# Minibinder variants against a fungal L-serine ammonia-lyase

An arginine projects from a helix of L-serine ammonia-lyase from Dikarya, offering a binder both a charged tip for hydrogen bonds and an aliphatic stem to pack against. Around it lie aromatic residues, prolines and scattered polar groups, the site addressed here by a 64-residue minibinder.

Target sequence: MAVPIQPPSPPASGTTSPKQQHAQPWITTPLKESAALSKAAGCRIFLKLENLQPSGSFKSRGIGHYILRRLAALPPSTRPHIFSSSGGNAGLAAVHASTALGLPATVCVPLSTKPLMISKLHAAGALDVVAHGAAWAEADAHLREVIIKEHEAKGGVAIYTPPFDHPDIWTGNSTVVKEVAAQMQESGDGAPDVLICSVGGGGLLNGVMEGLDSLDLSSSVDVLAVETAGAESLAASMSAGSLISLPKITSQATSLGAVRVASKAFEYATREGSRVRSFVLPDAEAAMGCWRLADDERLMVELACGVNVALCYDGRLEKALGRKVRPEEKVVVVLCGGSNVTAEMLHQWREEFGWIEKGMPETGGKVPSEVVKPVV

Starting binder sequence: MPTKTFDYEAEDLEWFIKDAIKSDLENKAKYEAMLAELKEIRAVGDSKRLNKLMTRFYILMGMN

The predicted pose of the binder on its target:
């Protein structure tokens, strides 16, 4: 019996496909050593600035790579139309990737999608943004059954970008670690000691681990897999000793809001010899991570990214690692970015959670309030 | 006649269903039935049925 087509294996030793030359729809992002965060953490903190990706997040890598793989399999003169049903970071990544490749993109989103997100998709270069249906599933079905079908009926070729992670997406995400390793080698800093990344569905973690494995670094680099309380699907599965689902998502970090982490992410976290360590923070600390980063580095990121930054403050890094850090220890924060943030949100978070920064009861000697629980 | 787009989407859906069989044991039998249906869909190249199956799969996975 024929075996189903296997997902592509990670490249070995940098092997690449010959003969296909398309513009890379993501960029090599800077790796910046942060003086402010290094002082706060007591070690060397490097920020991998995925917030500078064309889409504003690391999603440009995975989605861009997925599109390139599909494009490479088509005749060279073919100009496919890119289709997405995401009104979030993945949708922005699909649109930005299509723009970089000179291809048209259409996004179909639910009627409830905020006008600001529709404007962002248009500003990114979407040929069309269609609002349809009460829920995501209705918008996605309309995209596939009406919009793509009509395009194909006219002789067009379509690339539908998936709503789930995919091995090709993981391989795209793995390029973030390959860049970090090359950049640190070029600067004479050697290899990182610790990588910090947040976990929602697990696609970024899967990419990080694929990259570390490909570089023979997974046995020497600690990986802090960070989640917010109320979206901690990896931590819950690790605690249970098996892959489980959360009953619901209650974290405000909606980009981390997967009720069950990818089976591959759980596998990476629990395999023999794993250096993946889970750490969970409340939304309040993620929010102050966003604020402090904006103040210290003039970078604006969403809660799903701010939770990583929070580890650099108030002794949290040593708590998460379960050990002291040396001043020369090299810690890379994958600053994953994200578009679900505004300056007004940062202001509101500082007003509400600023007491965290001071390490004391909420103002005026009052009894500290509980950390605000996320709402889903 | 199937297109390359159909082939790639069917391959992706097959991968997702197989992953769900491993990761969502509560619904394993339902996913196995979907995998069998997908095999029939691929044999014919029935794009309409593929899209209907994709929607049913996403809903079973908890996507709205």
């Amino acid at each position: 019996m024929a075996v189903p087509i296997q997902p592509p294996s990670p490249p070995a030793s940098g092997t690449t496909s010959p003969k296909q030359q398309h513009a890379q729809p993501w960029i090599t992002t800077p790796l910046k050593e942060s003086a402010a965060l290094s002082k706060a953490a007591g070690c060397r903190i490097f920020l991998k600035l995925e917030n500078l990706q064309p889409s504003g997040s690391f999603k440009s890598r995975g989605i861009g790579h997925y599109i390139l793989r599909r494009l490479a399999a088509l005749p060279p003169s073919t100009r496919p139309h890119i289709f997405s049903s995401s009104g979030g970071n993945a949708g922005l990544a699909a649109v930005h990737a299509s723009t970089a490749l000179g291809l048209p993109a259409t996004v179909c989103v639910p009627l409830s999608t905020k006008p600001l997100m529709i404007s962002k998709l248009h500003a990114a270069g979407a040929l069309d943004v269609v609002a349809h249906g009460a829920a995501w599933a209705e918008a996605d079905a309309h995209l596939r059954e009406v919009i793509i079908k009509e395009h194909e009926a006219k002789g067009g070729v379509a690339i539908y970008t998936p709503p789930f992670d995919h091995p090709d997406i993981w391989t795209g995400n793995s390029t973030v670690v390959k860049e970090v390793a090359a950049q640190m080698q070029e600067s004479g800093d050697g290899a990182p000691d610790v990588l910090i990344c947040s976990v929602g569905g697990g696609g970024l973690l899967n990419g990080v681990m694929e990259g570390l494995d490909s570089l023979d670094l997974s046995s020497s680099v600690d990986v802090l897999a960070v989640e917010t309380a109320g979206a901690e699907s990896l931590a819950a599965s690790m605690s249970a000793g098996s892959l489980i689902s959360l009953p619901k998502i209650t974290s405000q970090a909606t980009s981390l809001g997967a009720v069950r982490v990818a089976s591959k992410a759980f596998e990476y976290a629990t395999r023999e010899g794993s250096r993946v360590r889970s750490f969970v923070l409340p939304d309040a600390e993620a929010a102050m991570g966003c604020w402090r980063l904006a103040d210290d580095e003039r970078l604006m990121v969403e809660l799903a990214c701010g939770v990583n930054v929070a580890l650099c403050y108030d002794g949290r890094l040593e708590k998460a690692l379960g050990r002291k850090v040396r001043p020369e220890e090299k810690v890379v924060v994958v600053l994953c970015g994200g578009s679900n943030v505004t300056a007004e949100m940062l202001h509101q978070w500082r007003e509400e959670f600023g007491w965290i920064e001071k390490g004391m009861p909420e103002t005026g000697g009052k009894v500290p309030s509980e950390v605000v629980k996320p709402v889903v | 006649m199937p297109t390359k787009t159909f082939d790639y989407e069917a391959e992706d859906l097959e991968w997702f269903i197989k992953d769900a069989i491993k990761s969502d044991l509560e619904n394993k039998a339902k996913y196995e039935a979907m995998l069998a249906e997908l095999k029939e869909i691929r044999a014919v190249g029935d794009s309409k049925r593929l899209n209907k199956l994709m929607t049913r799969f996403y809903i079973l996975m908890g996507m709205n």

The structures are computed rather than measured, and every verdict on binding is a prediction drawn from the modelled interface.

The arginine is target R144. In the starting design, binder helix 3 lies against it and against target W136, Y160 and F164. Binder helix 1 runs from target L74, past R70 and H166, to S263. Each round makes one mutation in the baseline, meaning the best design so far.

## The start and middle of helix 1

Round 1 tests K4P near the beginning of helix 1, where the binder's lysine rests against target L74. The variant is a better predicted binder, and P4 enters the baseline. Proline touches the same leucine, so the contacts alone do not explain the gain. It may help that proline suits the first turn of a helix and presents a compact, uncharged surface to a nonpolar neighbour.

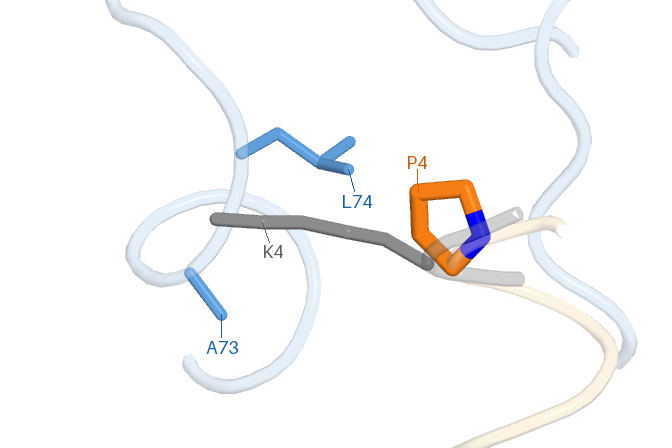
Binder mutation K4P beside target A73 and L74, with the old side chain in gray, the new one in orange and target residues in blue. Dashes in these pictures mark polar contacts in a single prediction; the text goes by what most predictions agree on, which may be fewer bonds.

In round 2, D12H replaces an aspartate that hydrogen-bonds to target Y66 and H166 and forms a salt bridge with target R70. Computed binding goes down sharply, and the baseline keeps D12. The variant cannot be placed reliably on the target, so its contacts are unknown. Histidine is bulkier and usually neutral, and it probably cannot reproduce the way a small carboxylate pairs with the arginine while accepting hydrogen bonds.

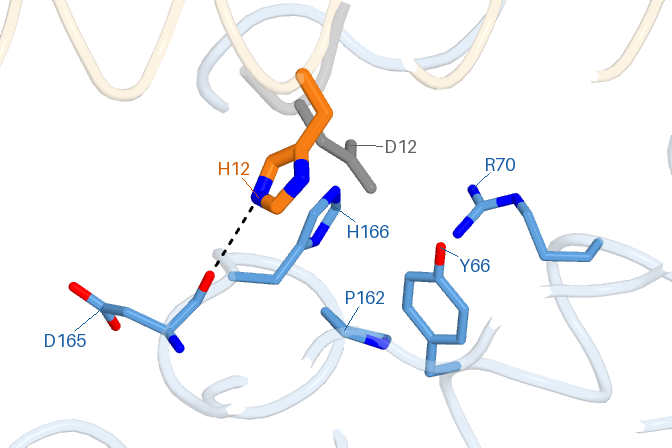
Binder mutation D12H with target Y66, R70, P162, D165 and H166.

Round 3 makes D19N, further along the helix, where the binder's aspartate hydrogen-bonds to target S263. The result is a much poorer predicted binder, so D19 stays. No dependable bound arrangement emerges. Asparagine has nearly the same size and shape as aspartate, which suggests that the negative charge, or the carboxylate's strength as a hydrogen-bond acceptor, matters here.

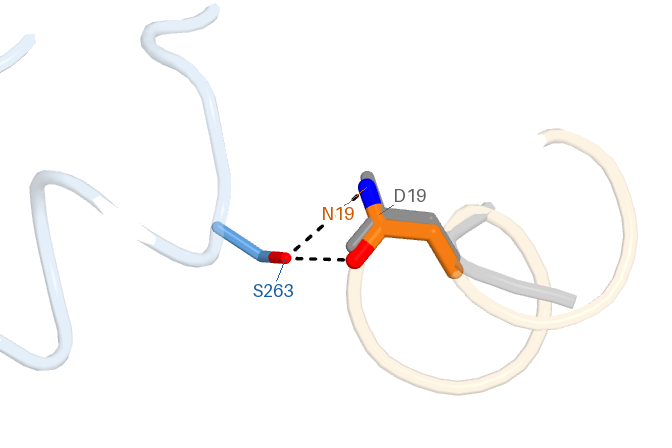
Binder mutation D19N next to target S263.

## Around target R144 and S263

Round 4 moves to helix 3 with N51L. The binder's asparagine makes hydrogen bonds to target R144, including one involving backbone, and lies against both R144 and E145. Computed binding falls a long way, and the mutation is dropped. The model gives no trustworthy placement for this variant. Leucine is similar in size but has no side-chain donor or acceptor, so the likely cost is the amide's polar link to the arginine.

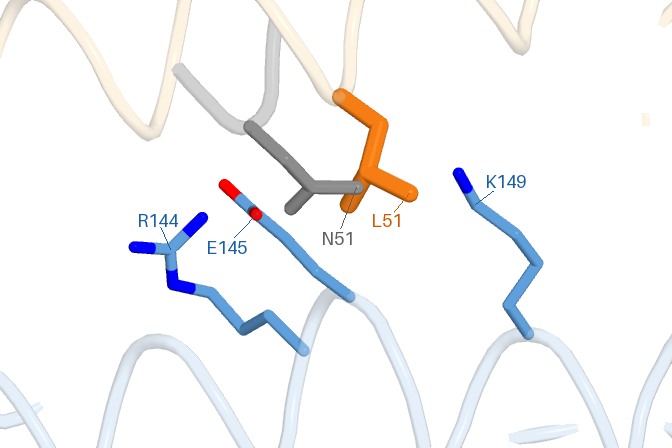
Binder mutation N51L with target R144, E145 and K149.

S23M, in round 5, changes a serine at the far end of helix 1 that sits against target L243. This design is a far poorer predicted binder, and the baseline retains S23. The methionine lies on target S263 and F266 instead. Elsewhere, binder F16 loses its contact with target P162, and binder F57 and M61 lose theirs with target F164. A long side chain at this end may shift the whole binder enough to loosen the central packing.

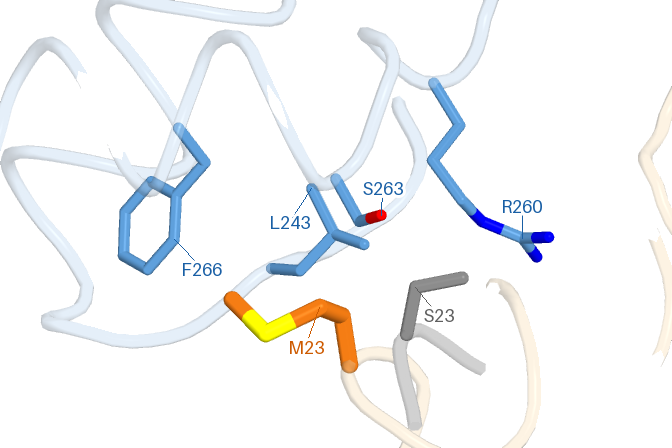
Binder mutation S23M among target L243, R260, S263 and F266.

Round 6 tries E9M, at a helix 1 glutamate that leans on target Y160. Computed binding goes up by a large margin, and M9 joins P4 in the baseline. Methionine keeps the contact with Y160 and also reaches target R144. A glutamate might seem the natural neighbour for an arginine, but E9 makes no salt bridge to it in the model. A flexible nonpolar chain probably covers the tyrosine ring and the arginine's stem better, without the cost of partly burying a charge.

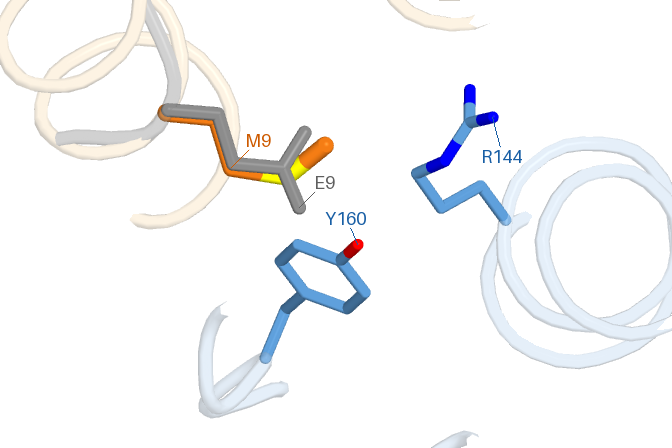
Binder mutation E9M beside target R144 and Y160.

In round 7, D19K reverses the charge of the aspartate that hydrogen-bonds to target S263. The variant is a poorer predicted binder and is set aside. Lysine only grazes S263, and the hydrogen bond is gone. Together with D19N, this points to a preference for a short, negatively charged acceptor. The two mutations are made on different baselines, so the smaller drop here does not show that lysine suits the position better than asparagine.

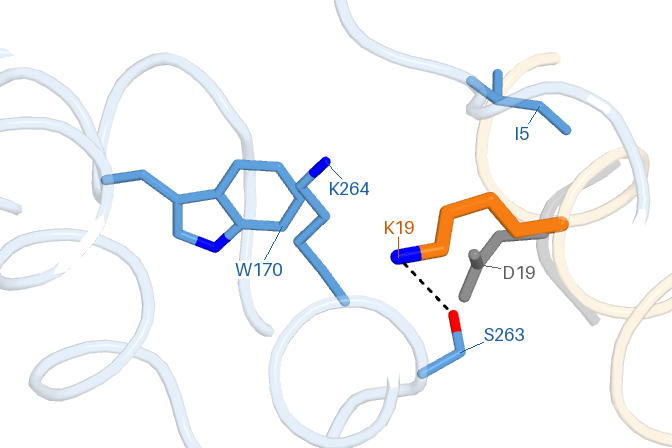
Binder mutation D19K with target I5, W170, S263 and K264.

Round 8 introduces S23Y. In the current baseline, this serine makes only glancing contact with target L243, R260 and S263. Computed binding goes down, and serine remains. The tyrosine settles against L243 and S263 and hydrogen-bonds to target E267, so its contacts do not account for the loss. Since methionine also fares worse than serine, a reasonable inference is that a large side chain fits poorly here even when it finds new partners.

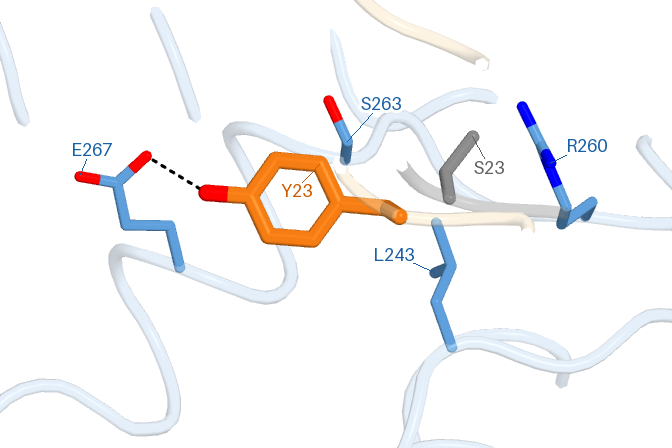
Binder mutation S23Y among target L243, R260, S263 and E267.

## The patch at target R70 and L74

Round 9 makes Y8F, removing the hydroxyl from a binder tyrosine that lies against target R70. This gives a better predicted binder, and F8 is carried forward with P4 and M9. The phenylalanine contacts target A73, L74 and I159 as well as R70. Nearby, binder T5 trades a hydrogen bond to target E152 for packing against it, and binder T3 stops packing on that glutamate. Without its hydroxyl, the ring can probably sit more snugly in this largely nonpolar patch.

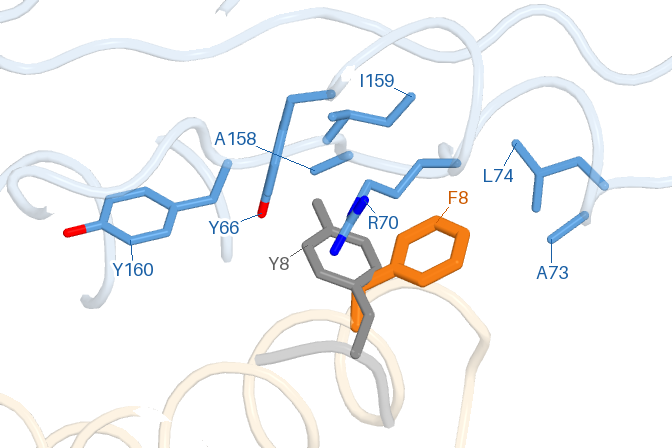
Binder mutation Y8F with surrounding target residues, including R70, A73, L74 and I159.

F8W, in round 10, enlarges the ring that now touches target R70, A73, L74 and I159. Computed binding is essentially unchanged, so the baseline keeps F8. Tryptophan holds on to R70, L74 and I159 but not A73. Binder T5 regains its hydrogen bond to target E152, and binder D12 gains packing against target H166. The patch seems to have room for the larger ring, with the small gains and losses cancelling out.

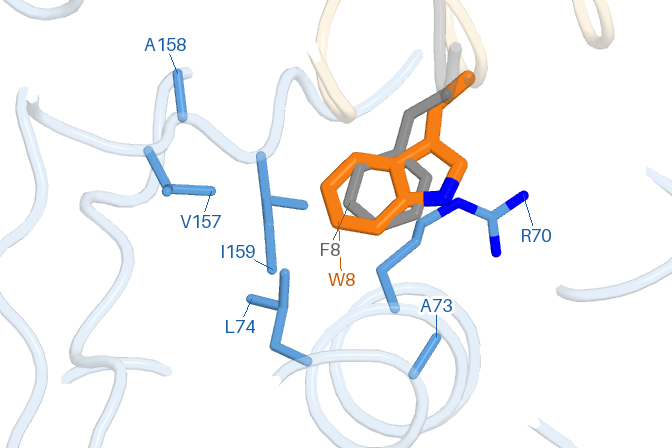
Binder mutation F8W with target R70, A73, L74, V157, A158 and I159.

## The centre of the interface

Round 11 tests M54K in helix 3, where the binder's methionine rests on target R144 and Y160, the same residues that binder M9 touches. The variant is a much poorer predicted binder, and M54 stays. Its position on the target is too uncertain to read contacts from. Lysine is about as long as methionine, but it would bring a positive charge close to the arginine and into a packed spot, which is the likely problem.

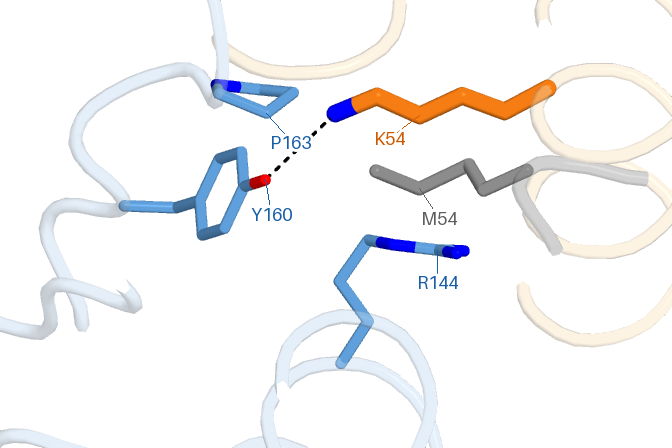
Binder mutation M54K near target R144, Y160 and P163.

Round 12 makes D12V. In this baseline the aspartate hydrogen-bonds to target Y66 and H166, presses against Y66 and pairs with the charge of target R70. Computed binding drops steeply, and D12 is retained. The valine variant has no reliable bound geometry. Valine is small but can make none of those polar interactions. Its result alongside that of histidine suggests that the position needs the carboxylate itself, and that compactness is not enough.

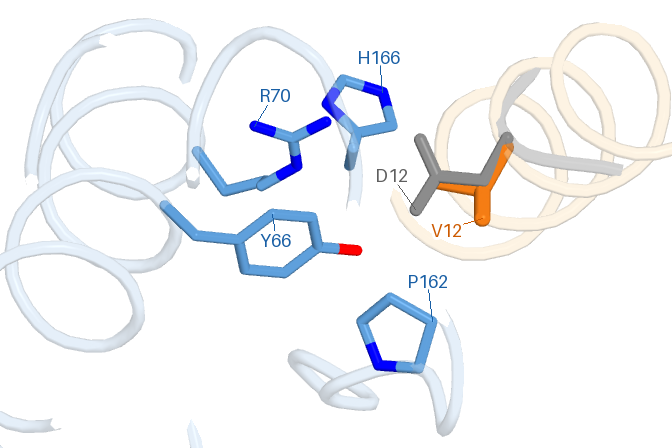
Binder mutation D12V, laid onto the earlier design's pose, with target Y66, R70, P162 and H166.

## The flanks at target E145 and P167

In round 13, K52Q replaces a helix 3 lysine that forms a salt bridge with target E145. Predicted binding stays about level, and the baseline keeps K52. Glutamine only brushes E145. The salt bridge therefore appears to add little, as is common for ion pairs that compete with surrounding water.

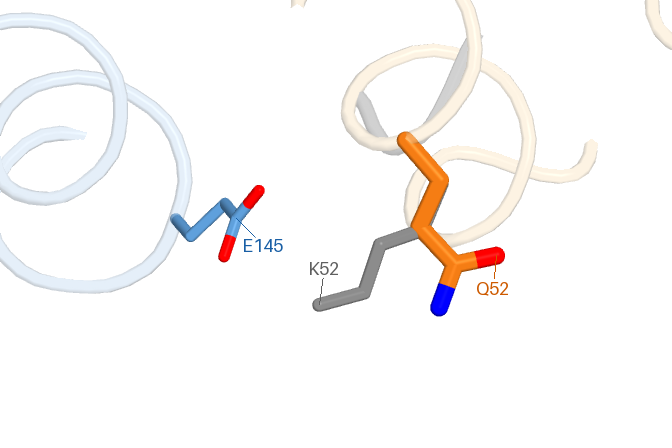
Binder mutation K52Q next to target E145.

Round 14 tries W15I, at a helix 1 tryptophan that covers target P167 and W170. The variant is neither a better nor a poorer predicted binder to any clear degree, and W15 remains. Isoleucine keeps P167, loses W170 and picks up target H166, which binder D12 now also packs against. A smaller hydrophobic side chain apparently serves about as well, perhaps because the new packing offsets what is lost.

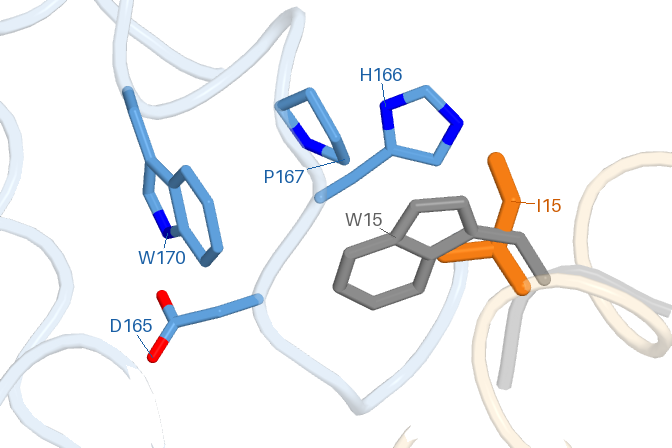
Binder mutation W15I with target D165, H166, P167 and W170.

## The whole interface

The best design of the series is K4P/Y8F/E9M. It is a far better predicted binder than the start, and its interface is modelled with confidence.

Final binder sequence: MPTPTFDFMAEDLEWFIKDAIKSDLENKAKYEAMLAELKEIRAVGDSKRLNKLMTRFYILMGMN

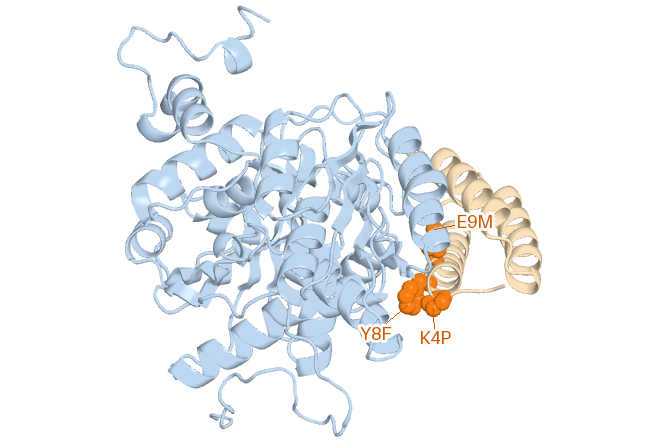
The final complex, with the target in pale blue, the binder in pale orange and the side chains of K4P/Y8F/E9M as orange spheres.

The predictions favor nonpolar packing held in register by a few specific polar groups. Against target R144 and Y160, they favor methionine at binder positions 9 and 54, with asparagine at 51 to hydrogen-bond to the arginine. On helix 1 they favor aspartate at 12, facing target Y66, R70 and H166, and at 19, facing target S263. Near target L74, proline is preferred to lysine at binder position 4, and phenylalanine to tyrosine at 8, where tryptophan does about as well as phenylalanine.

Binder F16, F57, Y58, M61 and M63 gather around target F164 in the final model, although no round tests them. Binder positions 15 and 52 look more forgiving, accepting isoleucine and glutamine respectively. The predictions argue against charged side chains at 9 and 54, against giving up the carboxylates at 12 and 19 or the amide at 51, and against bulk at 23, where a small serine is favored.